The target is the archaeal sulfur reduction protein DsrE: MTKGKSLNRKKKKILYVVTSGTESPERAYAPFITATTAVAMGIDATIYFLIKGATLVKKGEAEKIKLGSFPSLKKEIDQAIAAGVKLEVCEQSCKLLGLERGGFIDAAEIVGAATLNDRLLDADAVLTF

The starting design is a 91-residue helical minibinder: QSEEIRAVRTIVSGMLAFGAIKTKGAADKLAKVAVDVAKNDKEAFADTMVETSKKAGGSSFAGMLKMMYKELAKNTKNKEFKKAVDEVLNN

Folding the sequences together gives this model.
Amino acid sequence: MTKGKSLNRKKKKILYVVTSGTESPERAYAPFITATTAVAMGIDATIYFLIKGATLVKKGEAEKIKLGSFPSLKKEIDQAIAAGVKLEVCEQSCKLLGLERGGFIDAAEIVGAATLNDRLLDADAVLTF
Amino acid sequence: QSEEIRAVRTIVSGMLAFGAIKTKGAADKLAKVAVDVAKNDKEAFADTMVETSKKAGGSSFAGMLKMMYKELAKNTKNKEFKKAVDEVLNN
Repeated sequence: MTKGKSLNRKKKKILYVVTSGTESPERAYAPFITATTAVAMGIDATIYFLIKGATLVKKGEAEKIKLGSFPSLKKEIDQAIAAGVKLEVCEQSCKLLGLERGGFIDAAEIVGAATLNDRLLDADAVLTF
Repeated sequence: QSEEIRAVRTIVSGMLAFGAIKTKGAADKLAKVAVDVAKNDKEAFADTMVETSKKAGGSSFAGMLKMMYKELAKNTKNKEFKKAVDEVLNN
């Protein structure tokens, strides 16, 4: 039995594809703020990190990013995790960056290349950063 | 619920920090009514987020947040929010 397409009963899904990393501080905040808000509004939110985007969830990196008096990137990531935002890192990007699984924050799940296609086909909307 | 309040405050703070809103007073004004929408018209808020995510390519982050709240003003029944968006974001 498949769930119907009723808006009142089916959770919408947004996929956030993040390719920009620590080199773009203003852009780095965007996926976490929007995904956290999405979950607060009852939307299923996944952030998929690839290429330089994977650096945002490397241990120790988010702590270095601040914009004026705005909360640190670390705080925004922690809030996204607490809200239930799923964090997925492209395995191929880990290899390109020379990073091991243990080099990422615990909440980040390393996933295979086919996962991006699965997420793209399953999402109601996709937003890139 | 506190999740909705935090989400609204974070969006409005982002708009202030990234230049979509000019003053803290304007941000506080918008945040107050946006909380009502998040609590009482949550479905419209969620639908607007999906719609905006489909349209937001190429926008700055501040522009995207502004677009989201302008679209929410069209989609919500909350007249106070519509007025606040017009005063704060359309000037």

The site centers on a largely nonpolar helical surface of DsrE that carries A30, I33, T34, T37 and M41, bordered by loop residues I43, L67 and F70 and strand residues I14 and L127. The binder covers it with helices 1, 3 and 4 and a single residue of helix 2. All structures and effects described here are computed, and none has been confirmed by experiment.

## Mutant 1: I11E/G14A

In binder helix 1, I11 rests on target T37 and G14 grazes target F70. According to the prediction, I11E/G14A binds far worse than the starting design. No reliable pose emerges, so the contacts cannot show which substitution is responsible.

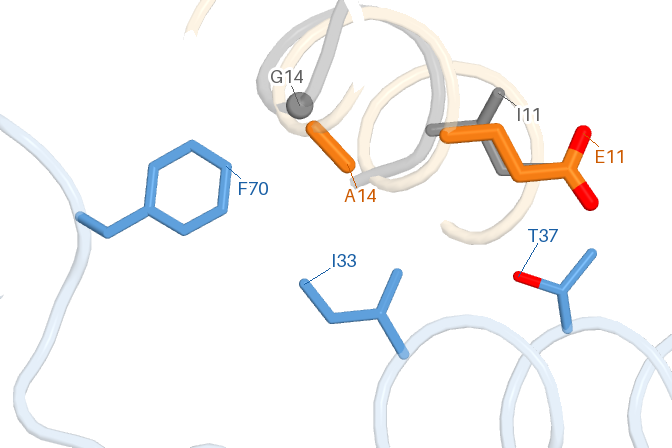
I11E/G14A near target I33, T37 and F70, with old side chains gray, new ones orange and target residues blue. These views use one predicted model apiece and draw its polar contacts as dashes; the text counts only contacts that most of the models share.

## Mutant 2: I11R/F61D

Binder I11 meets target T37, while F61 in helix 4 covers target A30, I33 and T34. With I11R/F61D in place, the binder is expected to bind far more loosely. Its placement is uncertain, but either charge could be costly to strip of water against this surface.

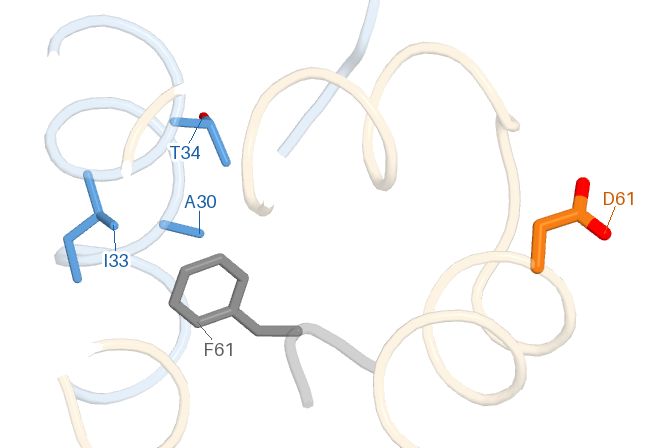
F61D laid onto the earlier design's pose, beside target A30, I33 and T34.

## Mutant 3: F45M/S53V

In binder helix 3, F45 lies against target M41, and S53 skims target I14, A125, V126 and L127. For F45M/S53V, the computed outcome is a far looser binder, without a dependable pose. Methionine may miss the ring's broad contact, or branched valine may fit poorly beside the strands.

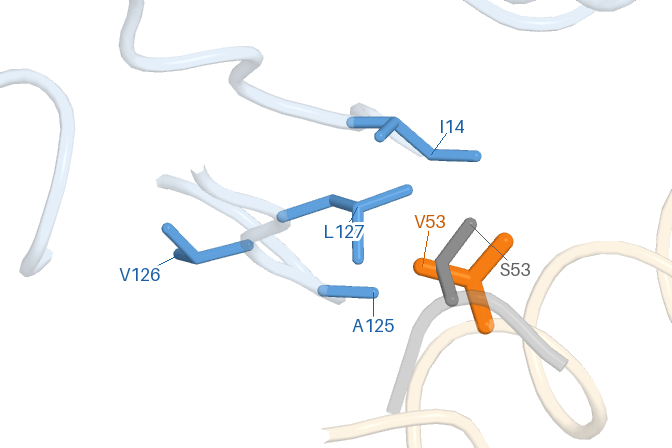
S53V beside target I14, A125, V126 and L127.

## Mutant 4: M15Q/A17E

Binder M15 has no consistent partner on the target, whereas A17 touches target F70. The prediction has M15Q/A17E binding far worse than the start. The pose is unresolved; a carboxylate plausibly suits the aromatic ring less than a methyl group does, though M15Q could also disturb the binder's fold.

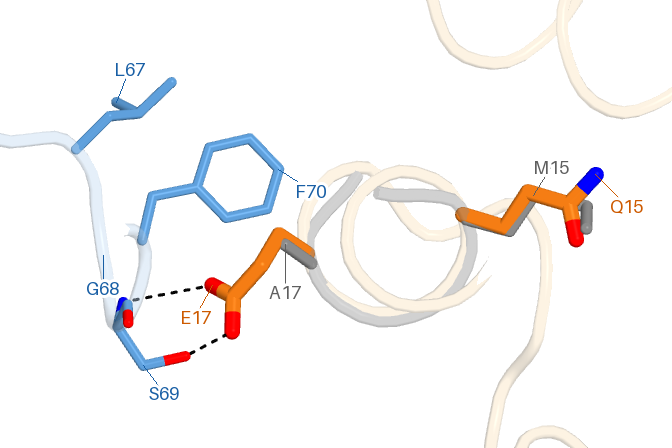
M15Q/A17E near target L67, G68, S69 and F70.

## Mutant 5: T10R/S53D

Binder T10 sits on target I33, and S53 lightly touches the target strands around I14 and L127. Once T10R/S53D is introduced, modelled binding becomes far looser. No clear arrangement results. Both substitutions put charge beside aliphatic side chains, which may explain the loss.

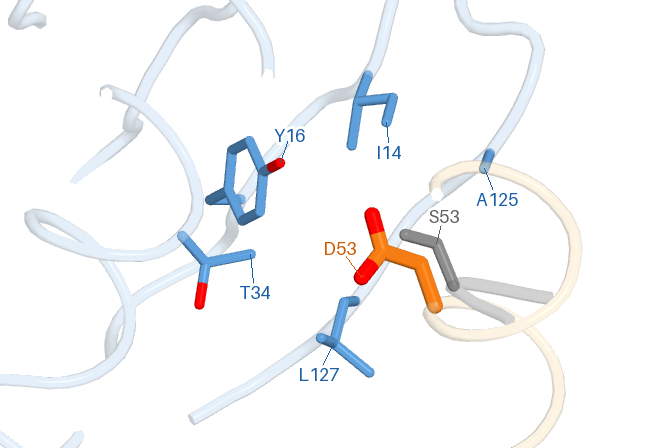
S53D among target I14, Y16, T34, A125 and L127.

## Mutant 6: S13W/F61Y

Binder S13 brushes target F70, and F61 occupies the target patch of A30, I33 and T34. S13W/F61Y yields a binder predicted to be far looser, with no trustworthy pose. Tryptophan may be too bulky, or the tyrosine hydroxyl may be buried without a partner.

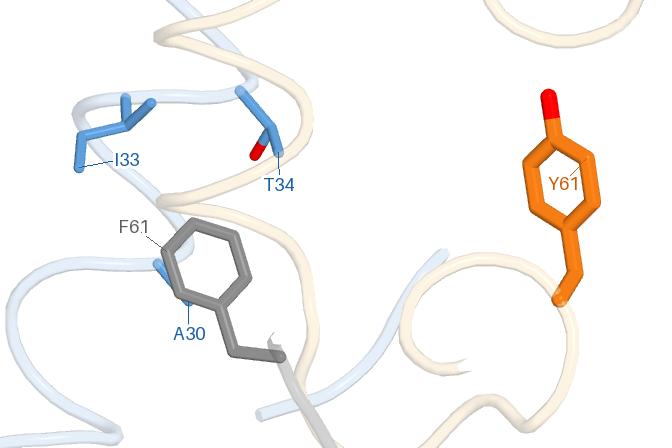
F61Y laid onto the earlier design's pose, with target A30, I33 and T34.

## Mutant 7: T10A/V50I

Binder T10 contacts target I33, and V50 contacts target K12 and I14. According to the prediction, T10A/V50I binds far worse than the start. I50 keeps both partners and adds target I43 and D124, but A10 scarcely reaches I33. Lost packing at position 10 or crowding at position 50 could be responsible; wider contact need not mean better fit.

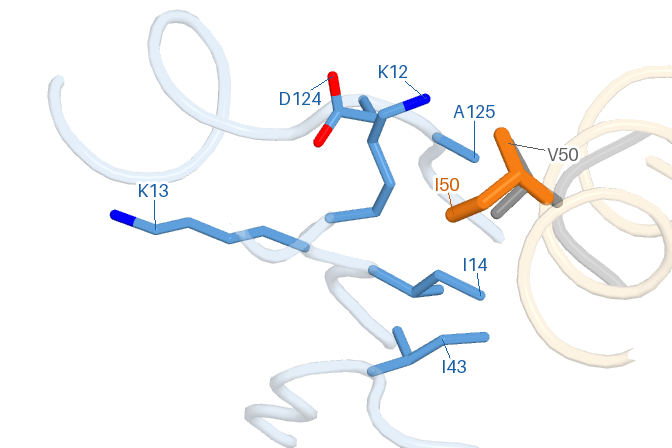
V50I with target K12, I14, I43 and D124.

## Mutant 8: A17K/F45L

Binder A17 leans on target F70, and F45 on target M41. With A17K/F45L installed, the binder is expected to hold far more loosely. It cannot be placed with confidence, perhaps because one nonpolar contact acquires a charge while another loses its aromatic ring.

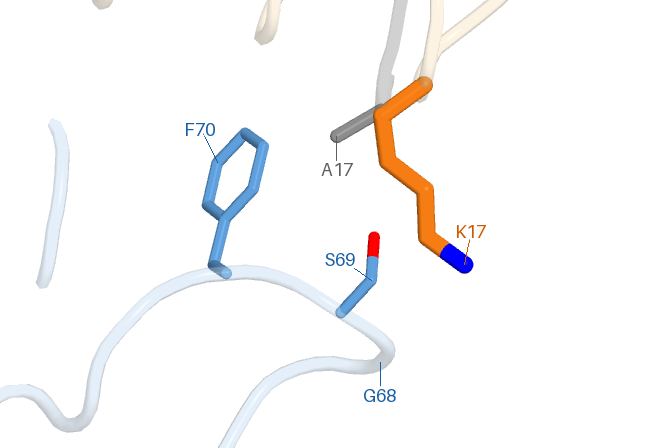
A17K beside target G68, S69 and F70.

## Mutant 9: F18R/A38Y

Binder F18 lies across target E26 and L67, while binder A38, in helix 2, meets target M41. For F18R/A38Y, the computed result is far looser binding, leaving the start as the best design so far. The geometry is uncertain: arginine may replace the ring poorly against L67, or tyrosine may crowd M41.

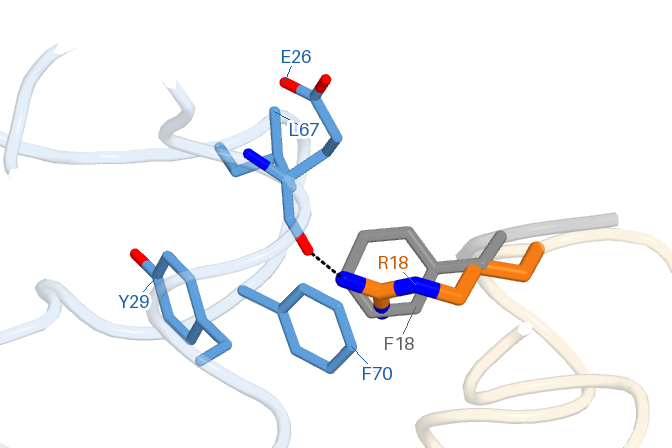
F18R near target E26, Y29, L67 and F70.

## Mutant 10: E3L/G57N

Binder E3, early in helix 1, grazes target A40, and loop residue G57 makes no lasting contact. The prediction has E3L/G57N binding better than the start, and both substitutions are carried forward.

L3 settles against target A40 and A83. N57 contacts target L127 and hydrogen-bonds to the backbone of V126 and T128, as well as the T128 side chain. Leucine suits the alanine methyl groups, and an amide can both donate and accept hydrogen bonds along a strand, so either or both may contribute.

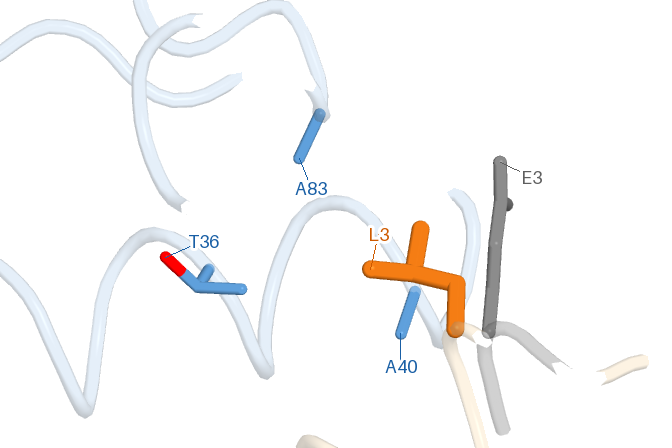
E3L beside target T36, A40 and A83.

## Mutant 11: F45L/M49F

Binder F45 now touches target T37 and M41, and M49 spans target T37, A38, M41 and I43. Once F45L/M49F is introduced, predicted binding is looser than for the best design so far, and the pair is dropped.

F49 adds target I14, and binder V50 gains target I43 and D124. However, L45 hardly reaches M41, which also loses binder E4, A38 and A46. Uncovering this methionine probably outweighs the gains.

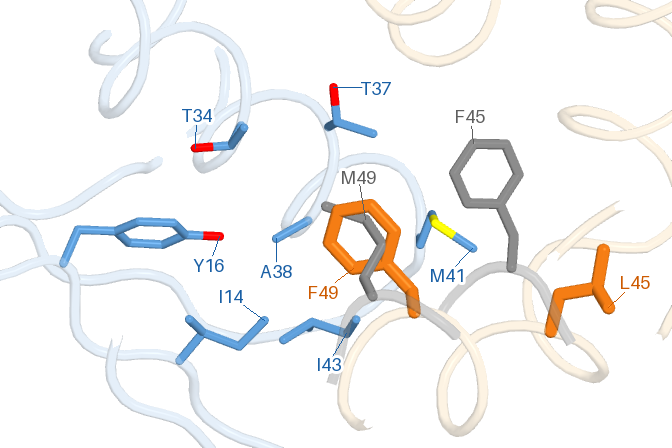
F45L/M49F with target I14, T37, A38, M41 and I43.

## Mutant 12: G14A

Binder G14, lacking a side chain, only skims target F70. G14A gives a binder computed to be tighter than the best design so far, and it is retained. The new methyl group rests against F70, probably filling a small gap; alanine also favors a helix more than glycine does.

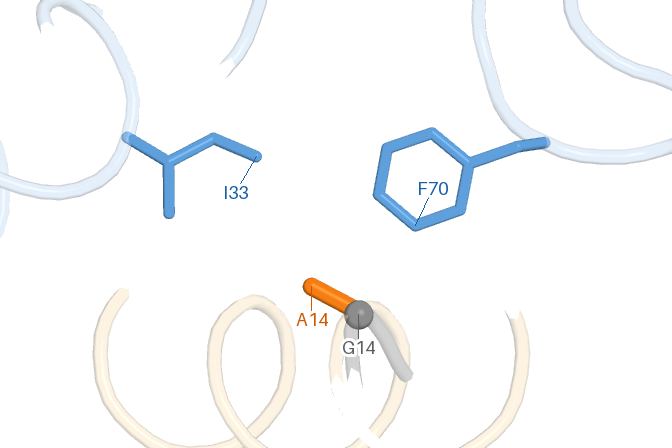
G14A beside target I33 and F70.

## Mutant 13: I11E

Binder I11 presents a hydrocarbon surface to target T37. According to the prediction, I11E alone binds far worse than the best design so far, which stands. No reliable pose is available, but in this sequence the cost of burying a carboxylate may go uncompensated.

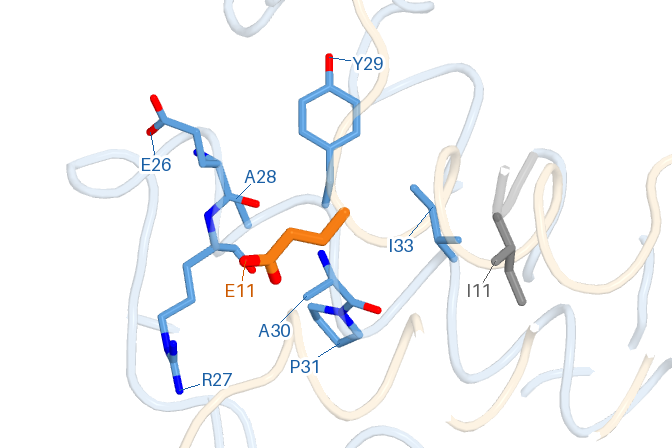
I11E laid onto the earlier design's pose, with target E26, Y29, A30 and I33.

## Mutant 14: T10Y/F18K

Binder T10 touches target I33, and F18 covers target E26 and L67. With T10Y/F18K in place, the binder is expected to bind far more loosely, and neither substitution is kept.

Y10 hydrogen-bonds to the target E26 backbone and contacts Y29, A30, I33 and F70. K18 forms a salt bridge with E26 but gives up L67. The binder shifts: L3 trades target V39 and A83 for T36, F45 gains target T37 and A38, and E4 leaves target M41. The local gains may come at the expense of overall fit.

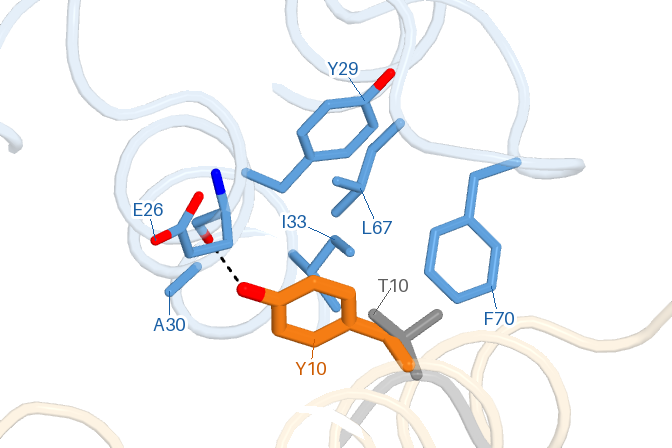
T10Y with the old binder laid onto the new pose, near target E26, Y29, I33 and F70.

## Mutant 15: I11E/S59M

Binder I11 rests on target T37, and loop residue S59 brushes target R27. For I11E/S59M, the computed outcome is a tighter binder than the best design so far, and both substitutions are carried forward.

E11 stays against T37 and adds a hydrogen bond to it, while binder F45 also gains contact with T37. Only S59M distinguishes this design from mutant 13, yet M59 has no consistent target partner, so its contacts do not explain the reversal. It may influence the loop in a way that lets the glutamate fit.

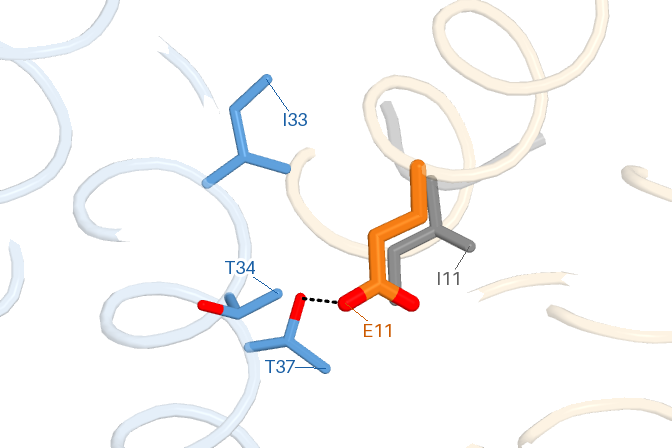
I11E beside target I33, T34 and T37.

## Mutant 16: A26E

Binder A26, in helix 2, makes no regular contact with the target. The prediction has A26E binding about as well as the best design so far, and it is not retained. The glutamate likewise stays clear of the target, which probably explains the indifference.

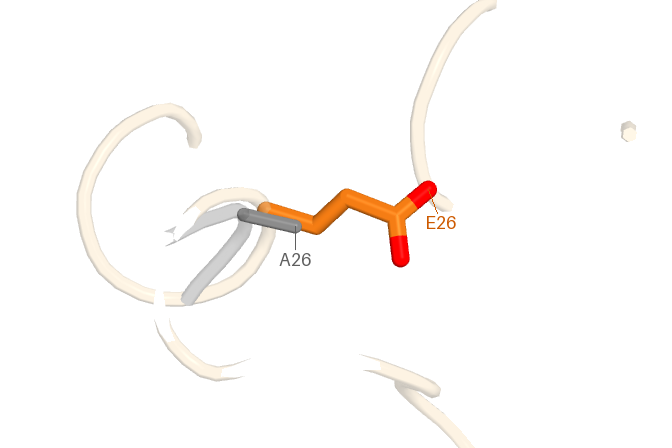
A26E, with no target residue close enough to be drawn.

## Mutant 17: A46L

Binder A46, in helix 3, sits against target I43. Once A46L is introduced, modelled binding is looser, so alanine stays. L46 still meets only I43. Binder F18 gains target Y29, but F45 loses target T37 and V50 loses target I14, suggesting that the larger side chain displaces helix 3.

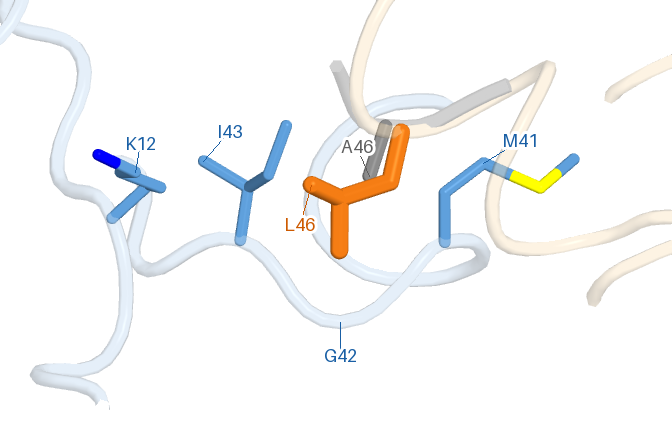
A46L near target K12, M41, G42 and I43.

## What DsrE asks of a binder

The best design overall is mutant 15, which carries E3L/I11E/G14A/G57N/S59M and is predicted to bind far better than the start: QSLEIRAVRTEVSAMLAFGAIKTKGAADKLAKVAVDVAKNDKEAFADTMVETSKKANGMSFAGMLKMMYKELAKNTKNKEFKKAVDEVLNN

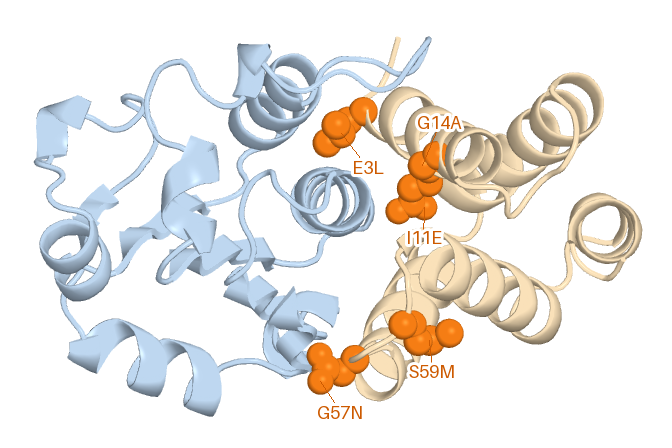
The final complex, with the target pale blue, the binder pale orange and side chains that differ from the start as orange spheres.

The predictions favor a mainly nonpolar face over the target's central helix. Binder T10 and F61 cover target I33, M64 spans target T34 and L127, and F45 and M49 together cover target T37, M41 and I43. At the edges, binder L3 meets target A40 and A83, and F18 meets target E26 and L67. Size matters: alanine is preferred to glycine at binder position 14, facing target F70, and to leucine at position 46, facing target I43.

The favored polar substitutions have definite partners, with binder N57 bonding to target T128 and E11 to target T37, although that glutamate is favored only alongside M59. The predictions argue against uncovering target M41, adding bulk that moves the helices, and placing charges at binder positions 10, 17, 18, 53 or 61. Most of these cautions come from paired substitutions, so they apply more firmly to the combinations than to any single residue.